# Fitting a nanobody to a Paenibacillus transposase family protein

The starting design is a 120-residue nanobody with no well-defined position on its target, a transposase family protein from Paenibacillus. All structures and binding effects described here are computed, and none is measured.

Target sequence: MFAVNFNEGQLEQLLHIPEPWYIDQVSFNLELNQLDVYVKFRKRALFTCSDCGATHQPVKDIVDRDRTWRHLNFFEYPCYIHAELPRTDCGSCNRMMRVNVPWALDKPKHY

Starting design: QVQLQESGGGLVQPGGSLRLSCAASGSISNILLVGWYRQAPGKQREQVATILFNFNENYADSVKGRFTISRDNAKNTVYLQMNSLKPEDTAVYYCNAKLITSSNALGESWGQGTQVTVSS

Backbone model:
Amino acid sequence: MFAVNFNEGQLEQLLHIPEPWYIDQVSFNLELNQLDVYVKFRKRALFTCSDCGATHQPVKDIVDRDRTWRHLNFFEYPCYIHAELPRTDCGSCNRMMRVNVPWALDKPKHY
Amino acid sequence: QVQLQESGGGLVQPGGSLRLSCAASGSISNILLVGWYRQAPGKQREQVATILFNFNENYADSVKGRFTISRDNAKNTVYLQMNSLKPEDTAVYYCNAKLITSSNALGESWGQGTQVTVSS
Repeated sequence: MFAVNFNEGQLEQLLHIPEPWYIDQVSFNLELNQLDVYVKFRKRALFTCSDCGATHQPVKDIVDRDRTWRHLNFFEYPCYIHAELPRTDCGSCNRMMRVNVPWALDKPKHY
Repeated sequence: QVQLQESGGGLVQPGGSLRLSCAASGSISNILLVGWYRQAPGKQREQVATILFNFNENYADSVKGRFTISRDNAKNTVYLQMNSLKPEDTAVYYCNAKLITSSNALGESWGQGTQVTVSS
């Protein structure tokens, strides 16, 4: 069957979108010839503090902006990942820090 | 390992309709999107319509409102319904599938094409 049984987990792996992030929506814009992937994180997600490296830090708030990353190619198409970024309130260093996103740290760019 | 077979092309008068079919066989479980392309003699191949695994549909401006892409998952077939056909729609129409292979690499398959001719 055409993509009916497609596991979004495979797309998440291909695009390097690991837990606690997940794909919420995918759309394709034929005029711009681009793929847009919208990701979210799970409720009660825990992150690593981007400053000091302390693990399992809870989300304090969500940075009120729509972030877009433009470095992933999907075949011949530019691929854009869209997300709202959380900040952690780190219990170790007492700083509020935006999290680092997995898909901007290291590729795969192979699709 | 995915084979695509187009059918439904032919000769039709301006204003007429045709329905193209793209039947898929082989290892089809990981097809991410299917697209219809066309190529007229002496021109570059162009995208006409796409359908994603989540049923998101997109169309070139030149065919919006006249062409409809759809799929029948039970038959492993994607369709292109072409209405209000014009002489400028004359081309060979190709089906293309983009997929993730069993080795987690990107794969692509093309059909052999079906001729559509719009002429009085």

Numbering runs sequentially along each chain. Edits are always to the binder, and each design is built from and compared with the best so far, called the reference.

## The binding loops

The first design combines I28F in CDR1 with N104Y and G107F in CDR3, replacing residues with no reliable contacts. The predicted interaction with the target is essentially unaffected, so the edits are dropped. Phe28 meets target Met1, Tyr104 lies against target Gln10 and Gln13, and Phe107 grazes target Phe75, all without evident gain.

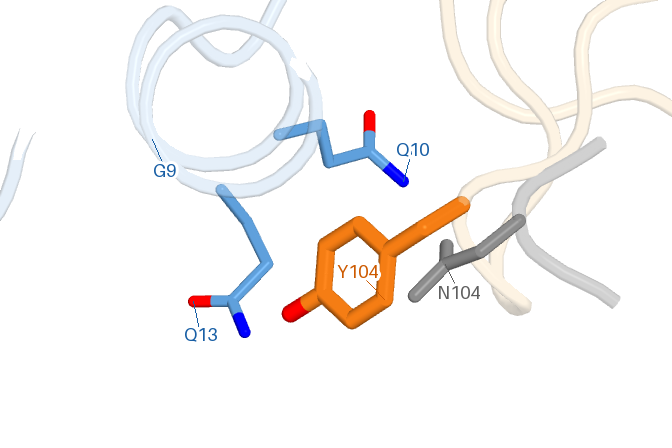
N104Y is shown with target Gly9, Gln10 and Gln13, with the old side chain gray, the new one orange and the target blue. Here and below, any dashes link polar atoms that lie close in one sampled model; the text counts only contacts that most of the models share.

K98V and L99V change neighboring CDR3 residues, also without established partners. So here's the deal with this variant: it is predicted to bind about the same, and the reference stays. Val98 rests on target Tyr77, while Val99 finds no lasting contact.

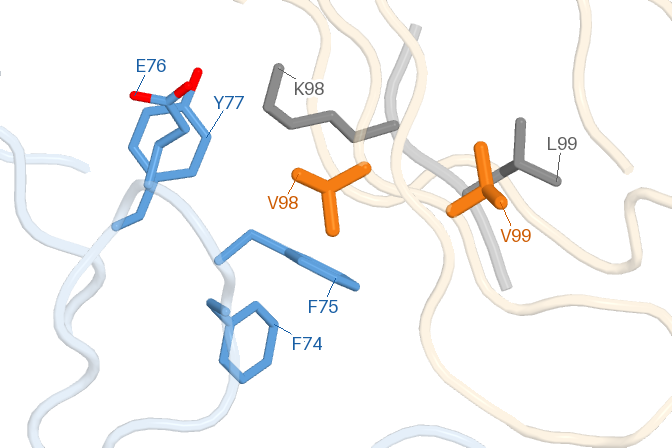
K98V and L99V are shown with target Phe74 through Tyr77.

The next design pairs N58Y in CDR2 with L99F, again with no old contacts to go by. Given these edits, the binder is expected to bind no differently, and they are set aside. Its placement remains too uncertain to interpret.

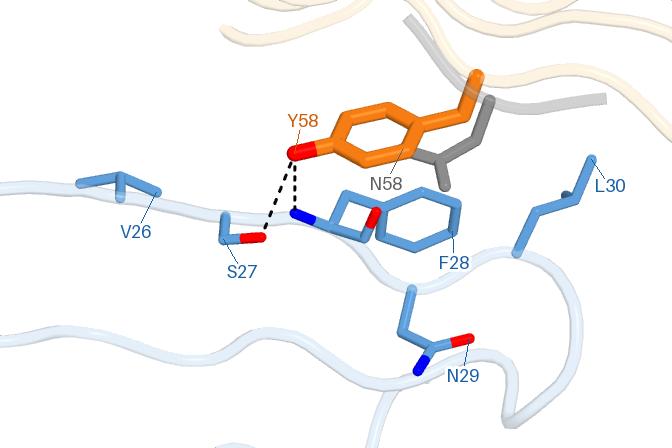
N58Y is shown with target Val26 through Leu30.

F53Y and L106Y put tyrosines into CDR2 and CDR3, where the old residues have no defined partners. The predicted interaction benefits greatly, and this design becomes the reference. The binder now sits in a definite position: Tyr53 packs against target Phe6, Glu8 and Val26 and hydrogen-bonds to Glu8, while Tyr106 meets target Leu14, Phe74 and Phe75. Covering these largely hydrophobic patches plausibly helps, but neither edit can be credited alone.

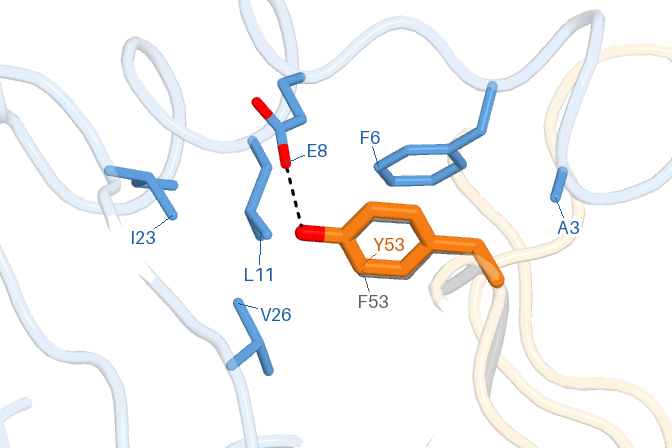
F53Y is shown with target Phe6, Glu8, Leu11 and Val26.

## The target's strand and N-terminal region

L52R and N58S alter CDR2, where Leu52 lies along target Val26, Ser27 and Phe28, and Asn58 touches that Phe28 and hydrogen-bonds to its backbone. This variant is predicted to bind far worse and is discarded. The binder loses its defined position. A charge on a nonpolar stretch of strand is a likely cause, though the arginine is not tested alone.

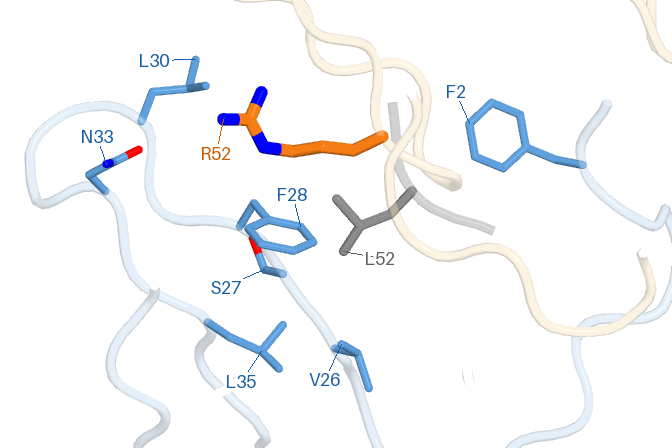
L52R is shown with target Val26, Ser27 and Phe28.

N30E comes with E108V. Asn30 touches target Phe6 and hydrogen-bonds to target Gln10 and the Asn7 backbone; Glu108 touches target Phe75, near the like-charged Glu76. With these edits the binder is predicted to bind worse, so the reference stands. Val108 still reaches Phe75, but Glu30 only brushes Phe6. The lost hydrogen bonds may outweigh any relief from charge repulsion.

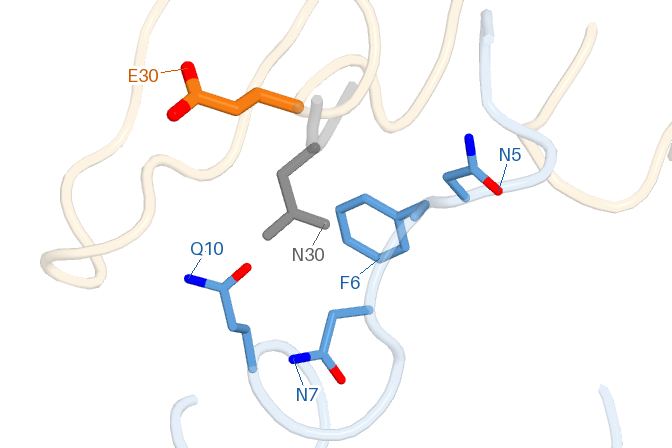
N30E is shown with target Phe6, Asn7 and Gln10.

N58Y now appears alone, replacing the asparagine bonded to the backbone of target Phe28. The modelled interaction is about unchanged, and the edit is not kept. Tyr58 preserves that bond and adds target Ser27, but binder Asn56 loses its contacts with both residues, so gain and loss may cancel.

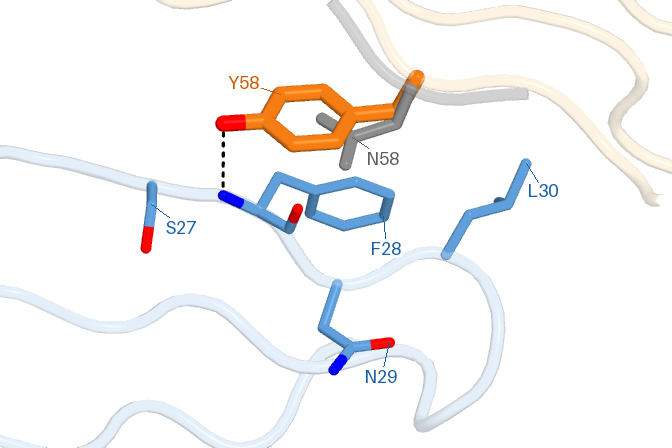
N58Y is shown with target Ser27 through Leu30.

I31V shortens a side chain resting on target Phe2, and Y53D replaces the ring against target Phe6, Glu8 and Val26. Here's the deal: predicted binding is far worse, and both edits are dropped. No settled placement remains. Aspartate offers little nonpolar surface and could repel Glu8, although the smaller Val31 may contribute too.

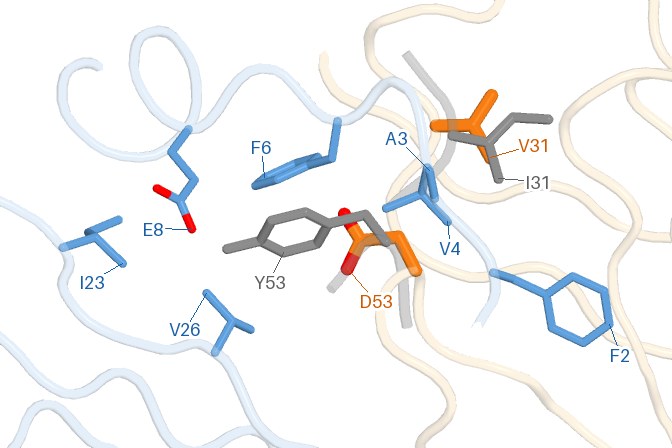
Y53D and I31V are shown with target Phe2, Phe6, Glu8 and Val26.

## Between the target's helix and its aromatic loop

L32F enlarges a CDR1 residue that touches target Phe6 and Phe74. Given this edit, the binder is predicted to bind better, and it becomes the reference. Phe32 keeps both partners and also reaches target Leu11, Val26 and Leu35. Contacts shift elsewhere too, with binder Leu33 meeting target Tyr77 as binder Tyr37 loses its hydrogen bond there. Here the credit goes to a single edit, probably because the ring fills a hydrophobic hollow more fully than leucine.

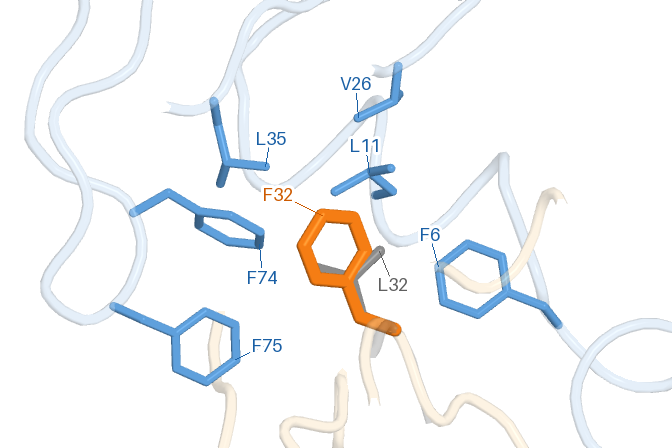
L32F is shown with target Phe6, Leu11, Val26, Leu35 and Phe74.

Y53F removes the hydroxyl from the tyrosine bonded to target Glu8, and S103G removes a side chain touching target Gln13. The predicted interaction is largely unaffected, so the reference stays. Phe53 retains the ring's packing without the hydrogen bond, and Gly103 has no stable partner. In this setting, the ring seems to matter more than its hydroxyl.

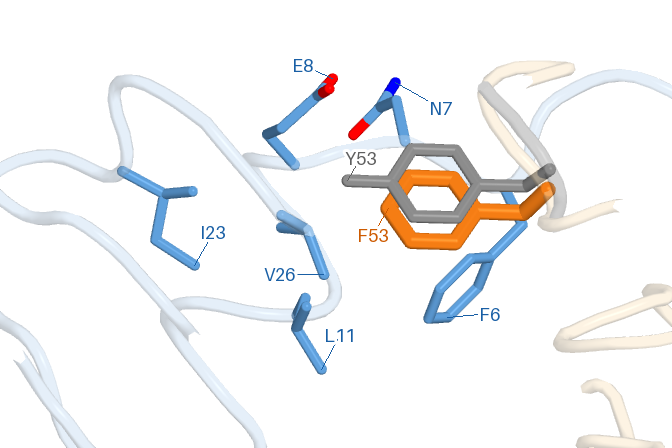
Y53F is shown with target Phe6, Glu8, Leu11 and Val26.

S29D, N58S and Y106L come together. Ser29 has no regular partner, Asn58 contacts target Phe28 and Leu30, and Tyr106 contacts target Leu14, Phe74 and Phe75. This variant is predicted to bind better, and all three edits carry forward. Asp29 makes no steady contact, Ser58 keeps the bond to the Phe28 backbone, and the restored Leu106 still covers both phenylalanines. Binder Thr101 and Asn104 gain hydrogen bonds to target Gln10, so CDR3 may be better seated, but the edited residues' own contacts do not explain the gain.

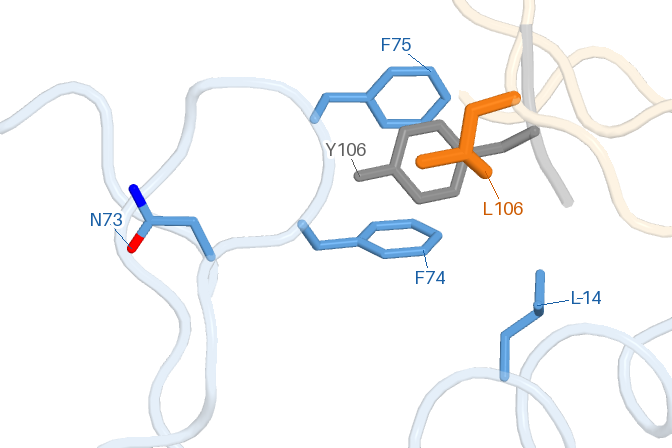
Y106L is shown with target Leu14, Phe74 and Phe75.

## CDR2 and CDR3 across the site

L52V shortens the leucine along target Val26 to Phe28. K98V, made with it, removes a lysine that lies against target Phe75 and Tyr77 and forms a salt bridge with Glu76. The binder is expected to bind far worse, and neither edit is kept. Val52 scarcely reaches the strand, and Val98 retains only Phe75. Valine appears too short in both places, and it cannot pair with Glu76. The blame cannot be divided; the earlier design with K98V had no settled interface to lose.

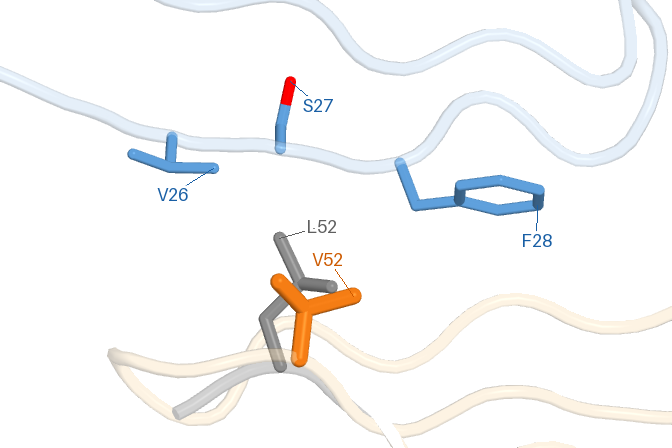
L52V is shown with target Val26, Ser27 and Phe28.

Next come Y53P, Y59L and I100L. Tyr53 contacts target Phe6, Glu8, Leu11 and Val26; Tyr59 skims target Leu30 and Glu31; Ile100 contacts target Phe6, Gln10, Leu11 and Leu14. The predicted interaction suffers severely, and the reference stands. Pro53 has no lasting contact, Leu59 stays peripheral, and Leu100 keeps only Gln10 and Leu11. Lost packing around Phe6 is a plausible cause, and proline may also distort CDR2.

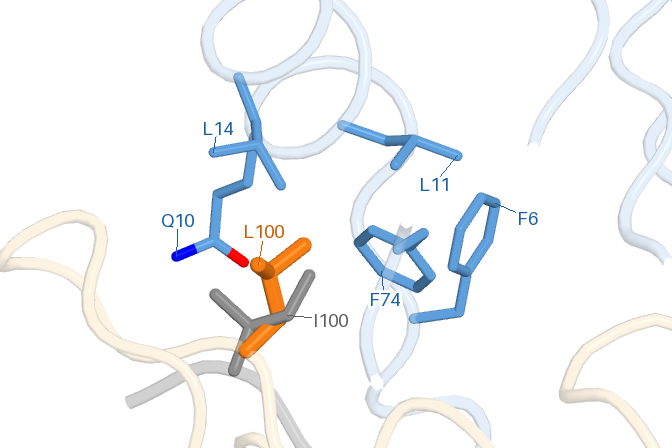
I100L is shown with target Phe6, Gln10, Leu11 and Leu14.

S58T adds a methyl group to the serine bonded to the backbone of target Phe28. So here's the deal: computed binding is about the same, and serine stays. Thr58 touches Phe28 without the hydrogen bond, suggesting that this bond contributes little on balance.

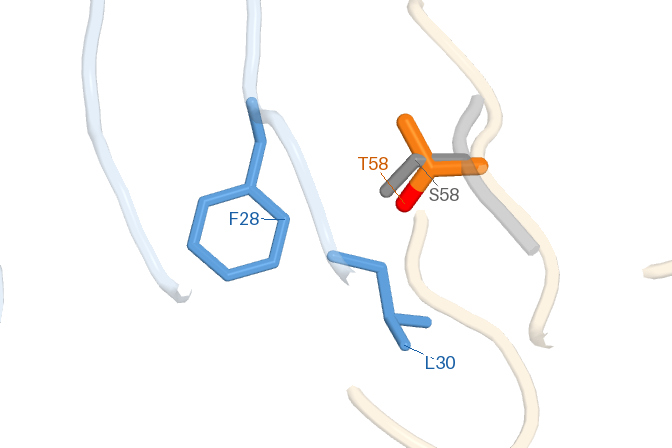
S58T is shown with target Phe28 and Leu30.

F55L replaces a ring resting on target Ala3, and T101S trims a residue whose backbone hydrogen-bonds to target Gln10. Given these edits, the binder is expected to bind no differently, and they are left out. Leu55 loses the Ala3 contact, which is apparently minor. Ser101 preserves the bond, as suits an interaction made by the backbone.

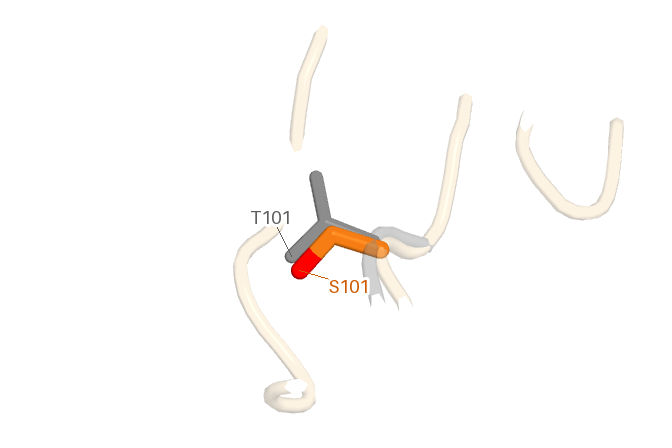
T101S is shown with no target residue near enough to draw.

L33I, Y53F and N104G alter residues that respectively touch target Tyr77, bond to target Glu8 and bond to target Gln10. The predicted interaction is about unaffected, and the reference holds. Ile33 adds target Phe28, Phe53 keeps its packing, and Gly104 makes only glancing contact. New hydrogen bonds elsewhere, including one from the binder's Ser102 backbone to Gln10, may offset those lost.

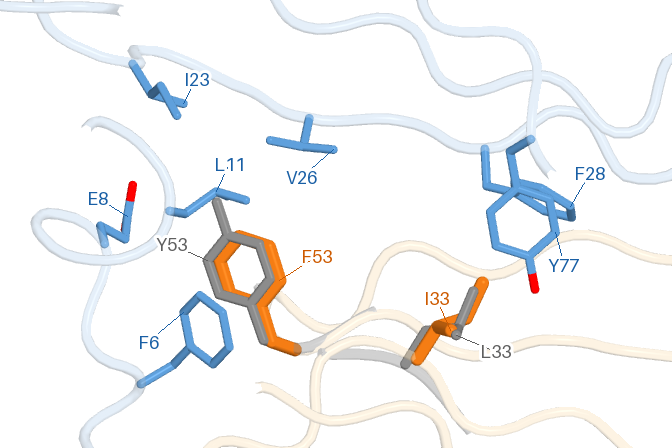
Y53F and L33I are shown with target Phe6, Glu8, Phe28 and Tyr77.

## The whole interface

The best design overall carries S29D, L32F, F53Y and N58S, with position 106 back at leucine. It is predicted to bind far better than the start, through a confidently modelled interface.

Final design: QVQLQESGGGLVQPGGSLRLSCAASGSIDNIFLVGWYRQAPGKQREQVATILYNFNESYADSVKGRFTISRDNAKNTVYLQMNSLKPEDTAVYYCNAKLITSSNALGESWGQGTQVTVSS

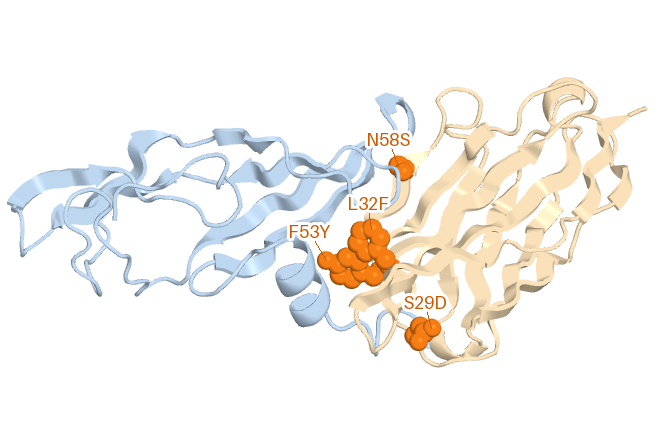
The final complex is shown with the target pale blue, the binder pale orange and side chains that differ from the start as orange spheres.

The predictions favor a binder that covers the target's hydrophobic surface around Phe6, Leu11, Val26, Phe74 and Phe75. The clearest evidence is for phenylalanine at binder position 32. Position 53 suits an aromatic ring, with tyrosine and phenylalanine comparable once Phe32 is present, and position 106 accommodates leucine or tyrosine.

Evidence from combined edits favors keeping binder Leu52 on the strand, Ile31 against target Phe2, Ile100 against the helix, Asn30 as a neutral hydrogen-bonding partner for target Gln10, and the long, positive Lys98 beside target Glu76. Binder positions 55, 58, 101, 103 and 104 appear more tolerant. The changes to avoid are those found in designs predicted to bind worse: charge at 30, 52 or 53, proline at 53, and shortening 52 and 98 together.